The target is pyridoxamine 5'-phosphate oxidase from Cellulomonas.

Target sequence: MTGPRSTEQRRQDALYRLGHDVDAWVATTDTDTGTPRLTPLSFLWHDEALLFSTSAGSPTARNLATNPSVQVGIGLTRDVVLVQGTVETLPAISEELGDAFAAKAGFDPRTLSTAYPYFRLMPRTIQVWREEDELAGRWVMRGGVWQ

Starting binder sequence: MKEEDKNDEEKFKKFIEAIDIIAEEIAKIFEKPGEKSPEEVRREITELFQQLYRYYRKLAKDMDEESKEELREEYREFLQSYLGKYQKKYPRFQ

Modelled complex:
């Protein structure tokens, strides 16, 4: 429309979605079969990472136990924000972080009757682009470093 | 009593007032079921939770550790009070 956004504008737009969007599409992979899974999860952006929680018995949780590689899609397909990175399962979560997650996600894993572990995604790359004219410069993060 | 303690007490009062305002806004949303899509309601309710959380963080920034903890406990009581209500009205598939 009016030309491509600058890298800094794209970074700010990505940070806005990370801070305000509630849900994202999370792609995980079964290590043994290569079978992909794509599921919506609520998330919190905190300390340069995405925090998720889902049922311990879910295919997503099982995938993450053996394959930490993840892609996350946030927002509209014509307004791309894609995060790629690696996930770790948190052994514990502070009271404050648990409160922040519950406020952002609208549910509190700590209170559920079945186990809902927390997963932390450390971003390695982030791409942000809307149309063909934004394919150049789409990488606003590479190697875990904002560009 | 220190001047910092008087400021912390004033911040605490302001936070309680903010809780009351946010609680009223949530109540208005719950009083009109079906007027908005579940997705619209999710965004509005969680934005209200986050507005109050951001205000807590703003007030707590310059408080001593004891006062920060008291403020956090007020936020947690609010949050716990309304999450159960929200999830009953708008359950999501997990």
């Amino acid at each position: 429309m009016t030309g491509p956004r600058s890298t800094e504008q794209r970074r700010q737009d990505a940070l806005y979605r990370l801070g305000h969007d509630v849900d994202a599409w999370v792609a995980t992979t079964d290590t043994d079969t290569g079978t992909p899974r794509l599921t919506p999860l609520s998330f919190l952006w905190h300390d340069e990472a995405l925090l998720f929680s889902t049922s311990a018995g879910s295919p997503t949780a099982r995938n993450l136990a053996t394959n930490p590689s993840v892609q996350v899609g946030i927002g509209l397909t014509r307004d791309v924000v894609l995060v790629q990175g690696t996930v770790e399962t948190l052994p514990a979560i502070s009271e404050e972080l648990g409160d922040a997650f519950a406020a952002k996600a609208g549910f509190d894993p700590r209170t559920l009757s079945t186990a809902y572990p927390y997963f932390r995604l450390m971003p390695r790359t982030i791409q942000v682009w809307r149309e063909e004219d934004e394919l150049a410069g789409r990488w606003v993060m590479r190697g875990g470093v904002w560009q | 009593m220190k001047e910092e303690d008087k400021n912390d007490e004033e911040k605490f009062k302001k936070f309680i007032e903010a809780i009351d305002i946010i609680a009223e806004e949530i109540a208005k949303i719950f009083e009109k079921p079906g007027e908005k899509s579940p997705e619209e309601v999710r965004r509005e309710i969680t934005e209200l939770f986050q507005q109050l959380y951001r205000y807590y963080r703003k007030l707590a920034k310059d408080m001593d550790e004891e006062s920060k903890e008291e403020l956090r406990e007020e936020y947690r009581e609010f949050l716990q009070s309304y999450l159960g209500k929200y999830q009953k009205k708008y359950p999501r598939f997990q």

However plausible they look, the structures and binding effects described here are computed predictions, not measurements.

## Trial 1: L83Y

L83Y, in the binder's third helix, seems to leave predicted affinity about the same. Neither version can be placed on the target with confidence, so there are no contacts to interpret. The starting sequence remains the working design.

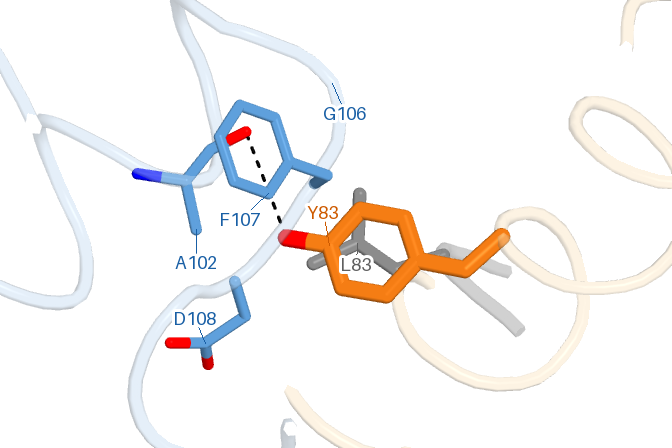
L83Y near target Ala102, Gly106, Phe107 and Asp108, with the old side chain in gray, the new one in orange and target residues in blue. The close-ups each come from a single predicted structure, whose polar contacts are dashed; the description keeps to bonds found in a majority of the models.

## Trial 2: E47W

The model suggests that E47W leaves affinity about where it was. Trading an acid for a large aromatic ring in the second helix still gives the binder no reliable placement, and Glu47 stays.

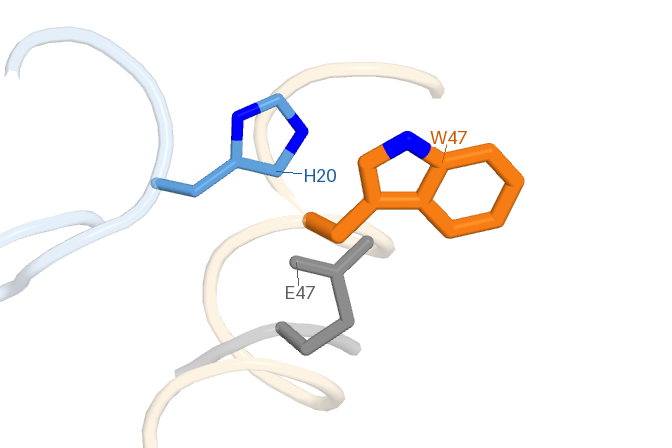
E47W, shown with target His20.

## Trial 3: R42E and R76Q

The predicted effect of R42E with R76Q, judged against the working design, is a reduction in binding. The pair removes positive charge from the second and third helices, but with both poses uncertain, no contact explains the decline. Both arginines stay.

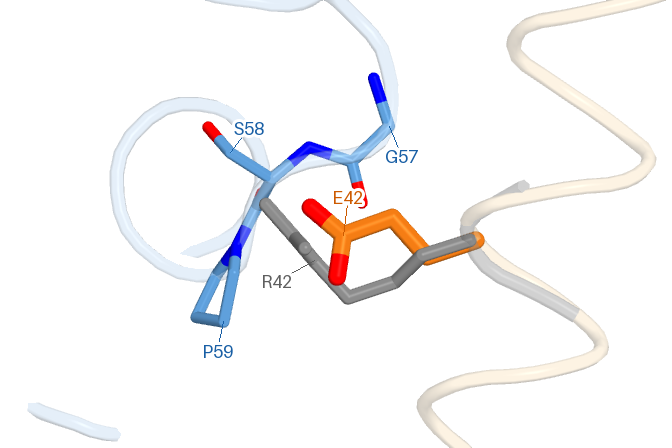
R42E near target Gly57, Ser58 and Pro59, with the old binder overlaid on the new pose.

## Trial 4: F49Y and R92P

The variant carrying F49Y and R92P is predicted to bind far better, and a credible pose emerges. Binder Tyr49, in the second helix, rests against target Ala103, while Pro92, in the binder's C-terminal tail, lies against target Gly106 and Phe107.

Proline restricts the backbone and may hold the tail in a shape that suits this target loop. Tyrosine keeps the aromatic ring and adds a hydroxyl. Either replacement could be responsible, and both enter the working design.

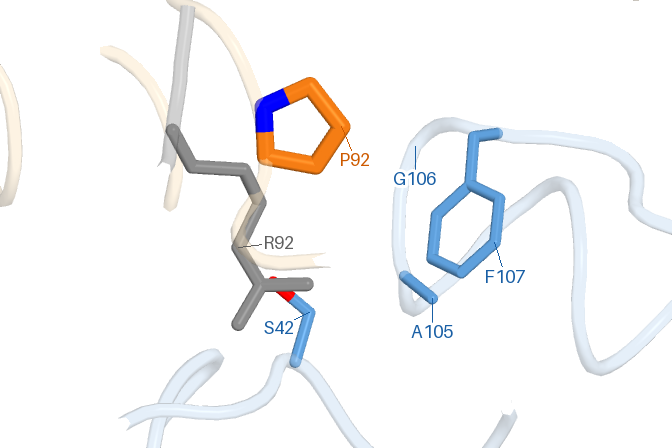
R92P with target Ser42, Ala105, Gly106 and Phe107, the old binder overlaid on the new pose.

## Trial 5: Y53L

With Y53L in place, predicted binding rises sharply. In the second helix, binder Tyr53 touches target Ala100 and hydrogen-bonds to the backbone of Glu96. Leucine gives up that bond and fits against both Asp99 and Ala100 of the target helix.

Around it, binder Gln50 reaches target Ala103, Arg57 takes over the bond to target Glu96, and Arg72 forms a salt bridge with target Asp99 in place of Arg76. Hydrogen bonds from binder Gln80 to target Asp108 and from binder Gln87 to target Gly106 disappear. The smaller side chain probably lets the helices seat together better. Leu53 is carried forward.

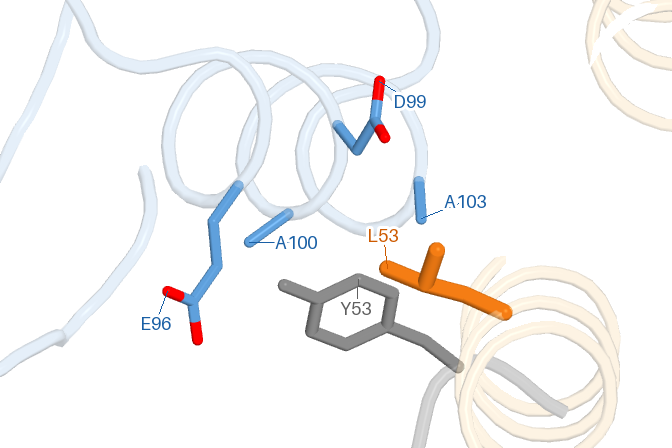
Y53L beside target Glu96, Asp99, Ala100 and Ala103.

## Trial 6: R43K and T46I

R43K with T46I seems to diminish predicted affinity greatly. Both sit in the second helix. Binder Arg43 leans on target His20, whereas lysine only grazes His20, Asp21 and Val22. Ile46 keeps threonine's target partners, Val22 and Lys104.

Further along, several contacts that arrived with Leu53 are lost, including its own with target Asp99, while binder Arg76 and Gln80 recover their earlier partners. The binder may be slipping back toward its previous seating, though this trial cannot say which replacement is responsible. Neither is kept.

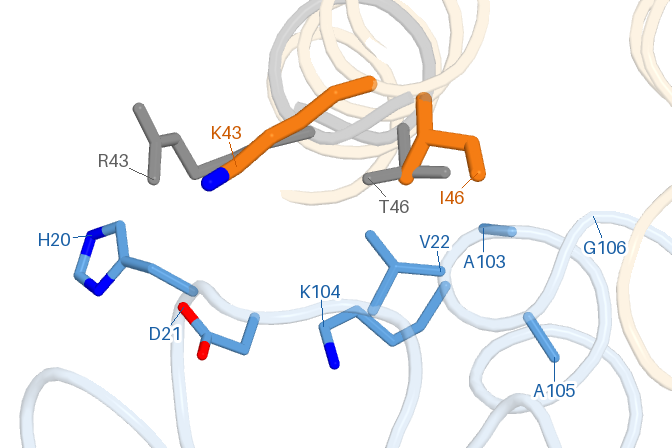
T46I and R43K with target His20 to Val22 and Ala103 to Gly106.

## Trial 7: Q87R

The model suggests that Q87R leaves affinity lower than before. Binder Gln87, in the third helix, only brushes target Gly106, and arginine finds no lasting partner. Binder Gln94 gains a hydrogen bond to target Tyr116, so the contacts do little to explain the loss. Gln87 stays.

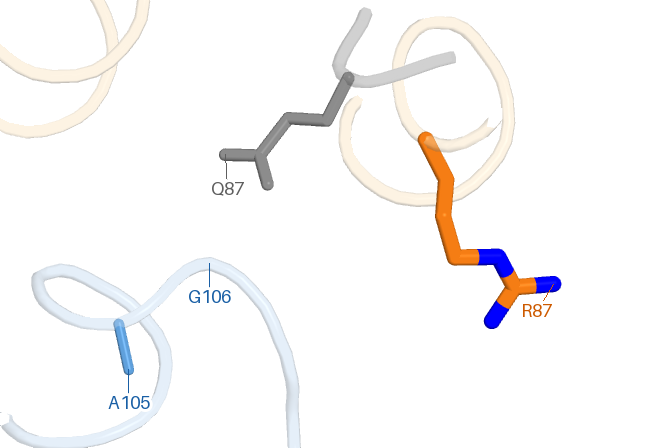
Q87R near target Ala105 and Gly106.

## Trial 8: R72N and F93K

Against the working design, the computed effect of R72N with F93K is a large reduction in binding. Binder Arg72, in the third helix, forms salt bridges with target Glu95 and Asp99, despite the nearby positive charge of target Arg110. Short, neutral asparagine hardly reaches those acids.

In the tail, binder Phe93 lies against target Asp23, Pro40 and Leu41 while its backbone hydrogen-bonds to target Ser42. Lysine keeps all these contacts, but a flexible, charged chain is probably a poor substitute for a ring against proline and leucine. Either change could be costly, and both are dropped.

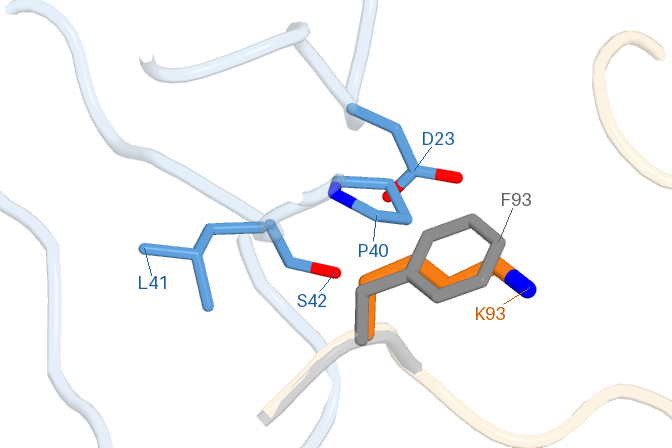
F93K with target Asp23, Pro40, Leu41 and Ser42.

## Trial 9: Q50W and F93R

The variant with Q50W and F93R is expected to bind far worse. Binder Gln50 touches target Ala103 and Lys104; tryptophan keeps Lys104 but otherwise meets target Leu44 and Ala100. Nearby, binder Leu53 loses target Asp99 and binder Arg57 loses target Glu96, which suggests that the bulky ring disturbs the fit of the helices.

Arg93 preserves the tail's contacts but again brings charge to a partly nonpolar patch. The two effects cannot be separated, and the working design is unchanged.

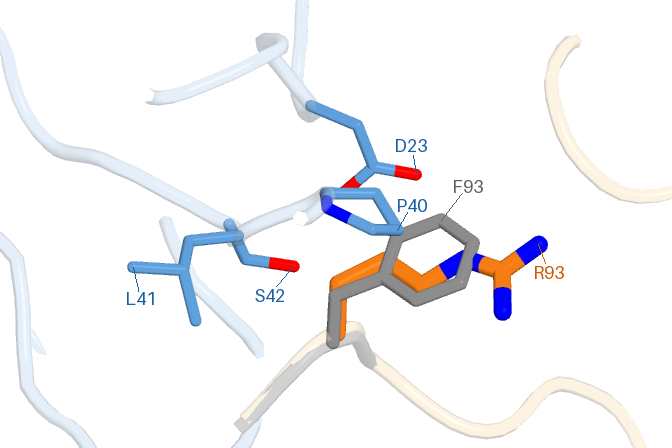
F93R with target Asp23, Pro40, Leu41 and Ser42.

## Trial 10: T46Q and L83A

With T46Q and L83A in place, modelled binding falls. At binder position 46, glutamine keeps target Lys104, loses Val22 and adds a hydrogen bond to the backbone of Gly106. Binder Leu83 covers target Gly106 and Phe107, which alanine no longer reaches. Lost nonpolar packing may outweigh the new bond, although neither replacement is tested alone. Neither is retained.

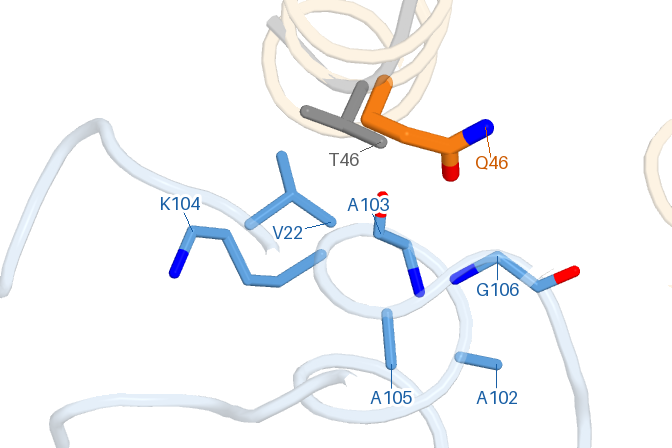
T46Q with target Val22 and Ala102 to Gly106.

## Trial 11: L53I and R72N

L53I with R72N appears to cut predicted affinity severely. Where binder Leu53 fits against target Asp99 and Ala100, isoleucine only skims Ala100 and Ala103. Asn72 loses the salt bridges to target Glu95 and Asp99, and binder Gln50 and Arg57 also lose their partners.

Fresh contacts from binder Glu47 and Leu79 do not compensate. Isoleucine's branching near the backbone and the missing positive charge are both plausible causes. Leu53 and Arg72 stay.

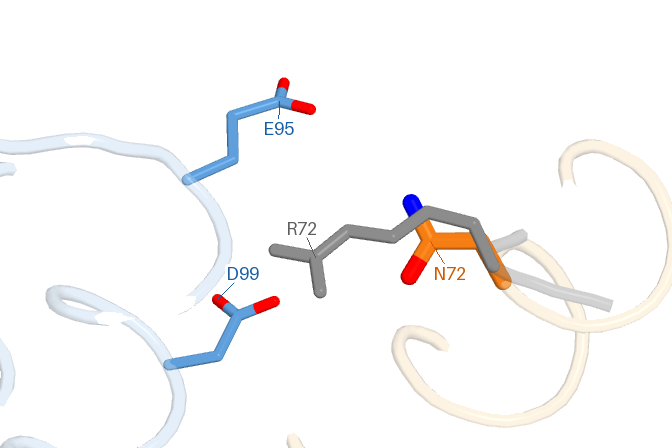
R72N near target Glu95 and Asp99, with the old binder overlaid on the new pose.

## Trial 12: Y49K and Q94K

The model puts affinity with Y49K and Q94K below that of the working design. Binder Lys49 still touches target Ala103 and adds a hydrogen bond to its backbone. At the tip of the tail, Lys94 lies against target Phe107 and Tyr116, as glutamine does.

The visible loss is indirect: binder Leu83 comes away from target Gly106 and Phe107. That may account for the decline, but it cannot be assigned to either lysine. Both are discarded.

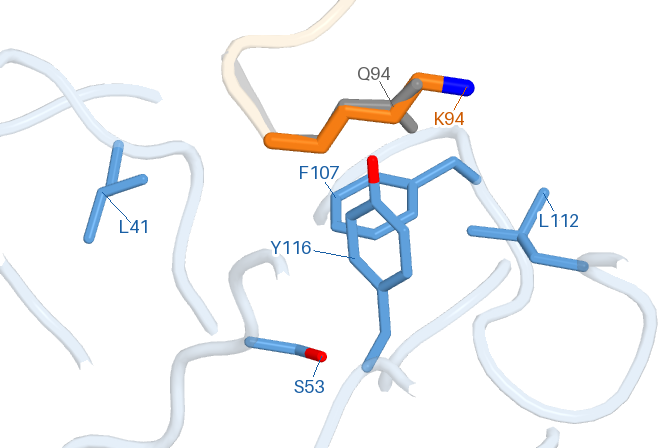
Q94K among target Leu41, Ser53, Phe107, Leu112 and Tyr116.

## Trial 13: R57M and L83F

The predicted effect of R57M with L83F is an improvement in binding. Met57, in the second helix, gives up arginine's hydrogen bond to target Glu96 and makes no persistent contact. Phe83 keeps leucine's hold on target Gly106 and Phe107 and extends it to Ala102.

Binder Arg76 regains its salt bridge to target Asp99, while binder Arg72 leaves target Glu95 and binder Thr46 leaves target Val22. A flat ring suits the exposed backbone around a glycine, which offers a reasonable explanation, though the contribution of Met57 is unknown. Both replacements join the working design.

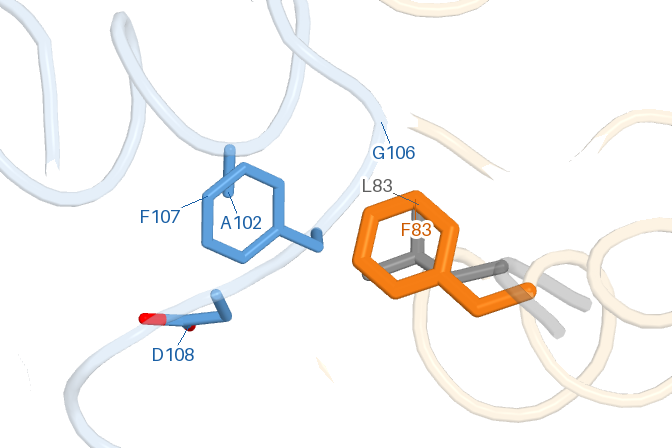
L83F with target Ala102, Gly106, Phe107 and Asp108.

## Trial 14: L53F

The L53F variant is predicted to bind far worse. Phenylalanine touches the same target residues as leucine, Asp99 and Ala100, and the binder even gains contacts elsewhere, so the contacts alone do not explain it. Since tyrosine also does much worse than leucine here, the likely reading is that an aromatic ring fits poorly between these helices. Leu53 stays.

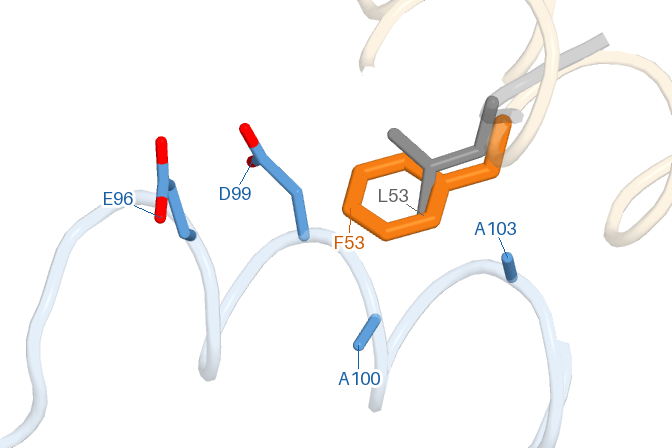
L53F beside target Glu96, Asp99, Ala100 and Ala103.

## Trial 15: T46I and F93N

With T46I and F93N in place, computed binding drops steeply. Binder Ile46 adds target Val22 to threonine's contact with Lys104. Asn93 keeps the backbone bonds to target Ser42, still touches Pro40 and Leu41, and hydrogen-bonds to Asp23.

A small amide buries less nonpolar surface than phenylalanine, which would fit the poor showing of lysine and arginine here. All of those variants carry a second replacement, however, so this remains an inference. The pair is not kept.

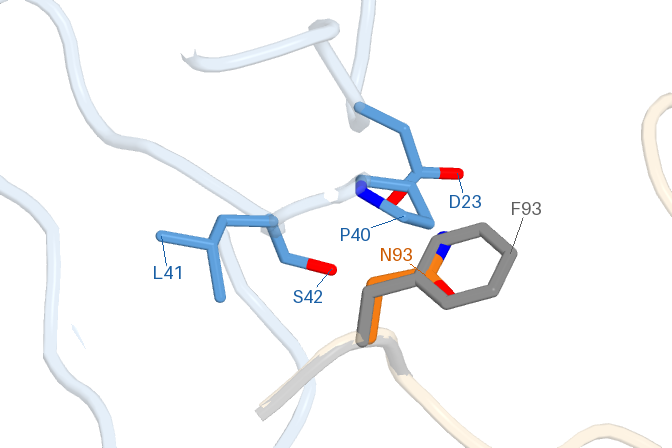
F93N with target Asp23, Pro40, Leu41 and Ser42.

## Trial 16: T46I and Y90V

T46I with Y90V seems to weaken predicted affinity greatly. Isoleucine again adds target Val22 alongside Lys104, while binder Leu79 loses target Ala102. Position 90, in the binder's tail, has no stable target partner as either tyrosine or valine. Isoleucine may shift the helix, or Tyr90 may help shape the tail from within the binder. The working design keeps Thr46 and Tyr90.

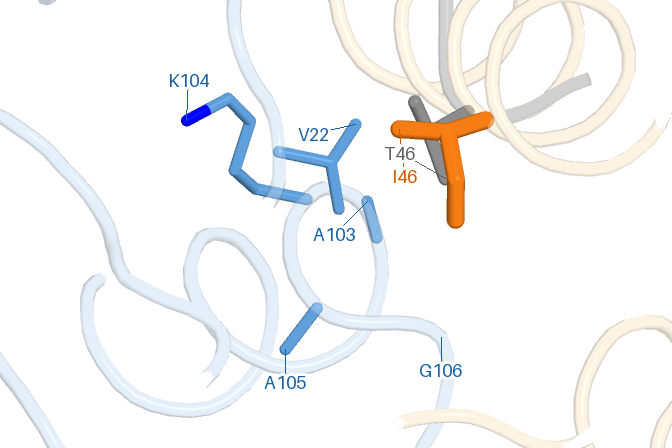
T46I with target Val22 and Ala103 to Gly106.

## Trial 17: R43K

The model suggests that R43K alone leaves affinity roughly unchanged. Lysine exchanges arginine's packing against target His20 for Asp21 and Val22. Both side chains form a salt bridge with target Asp21 and lie near the positive target Arg17, so either base apparently serves.

This points toward T46I as the costly replacement in trial 6, with the caution that the working design has changed since then. Arg43 stays.

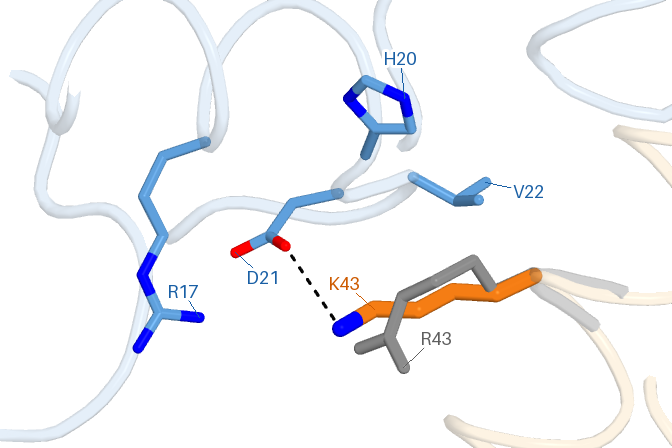
R43K with target Arg17, His20, Asp21 and Val22.

## Trial 18: T46I and Q50M

T46I with Q50M gives a binder predicted to be looser than the working design. Met50 keeps glutamine's contacts with target Ala103 and Lys104, and Ile46 once more adds target Val22. Binder Arg72 and Leu79 gain packing too, so the contacts offer no clear cause.

Every variant that replaces Thr46 fares worse, suggesting that a small polar side chain suits the spot beside target Lys104, although it is never changed alone. Neither replacement is adopted.

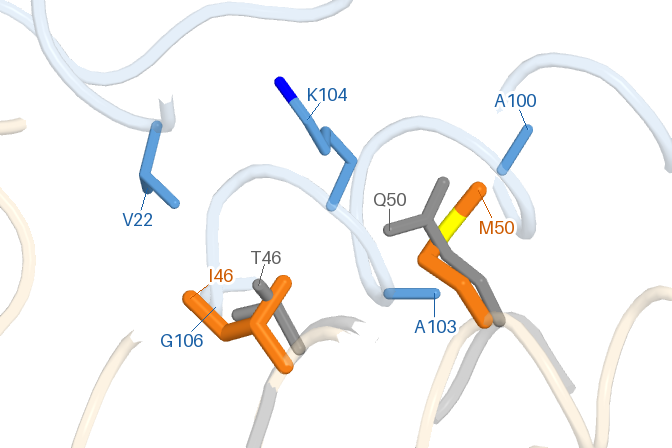
T46I and Q50M with target Val22, Ala100, Ala103, Lys104 and Gly106.

## The final design and what the target wants

The best design carries F49Y, Y53L, R57M, L83F and R92P. It has a confidently modelled interface and is predicted to bind far better than the start.

Final binder sequence: MKEEDKNDEEKFKKFIEAIDIIAEEIAKIFEKPGEKSPEEVRREITELYQQLLRYYMKLAKDMDEESKEELREEYREFLQSYFGKYQKKYPPFQ

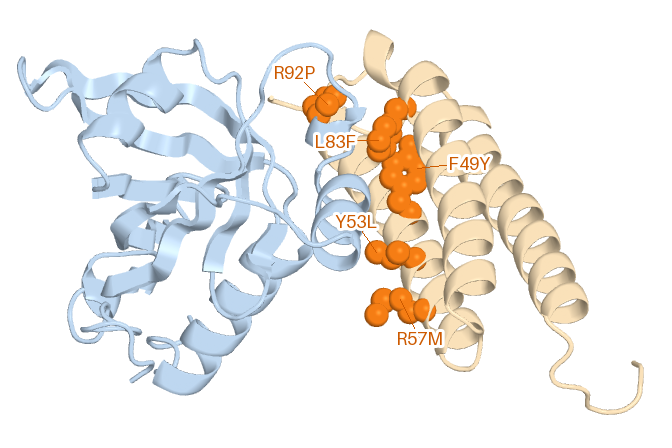
The final complex, with the target in pale blue, the binder in pale orange and side chains that differ from the start as orange spheres.

The predictions favor a close, largely nonpolar fit along target Asp99 to Phe107. The clearest preference is for leucine at binder position 53, against target Asp99 and Ala100. Binder Thr46, Tyr49 and Gln50 cover target Ala103 and Lys104, and binder Leu79 meets target Ala102. At target Gly106 and Phe107, the favored designs offer a large hydrophobic residue at 83 and proline at 92, though Phe83 and Pro92 each arrive with a second replacement.

Around this core, the predictions favor positive side chains facing the target's acids: binder Arg42 at Asp23, arginine or lysine at 43 against Asp21, and binder Arg72 and Arg76 at the patch formed by Glu95 and Asp99. The tail appears best with Phe93, its ring against target Pro40 and Leu41 and its backbone bonded to target Ser42, followed by Gln94 against target Phe107 and Tyr116.

Single replacements argue against an aromatic ring at binder position 53 and arginine at 87. Paired ones argue, less firmly, against larger residues at 46, tryptophan or methionine at 50, isoleucine at 53, lysine at 49 or 94, asparagine at 72, alanine at 83, and polar or charged residues at 93. Extra contacts often accompany weaker predicted binding here, so a side chain's shape and its effect on the neighboring contacts seem to matter more than how much it touches.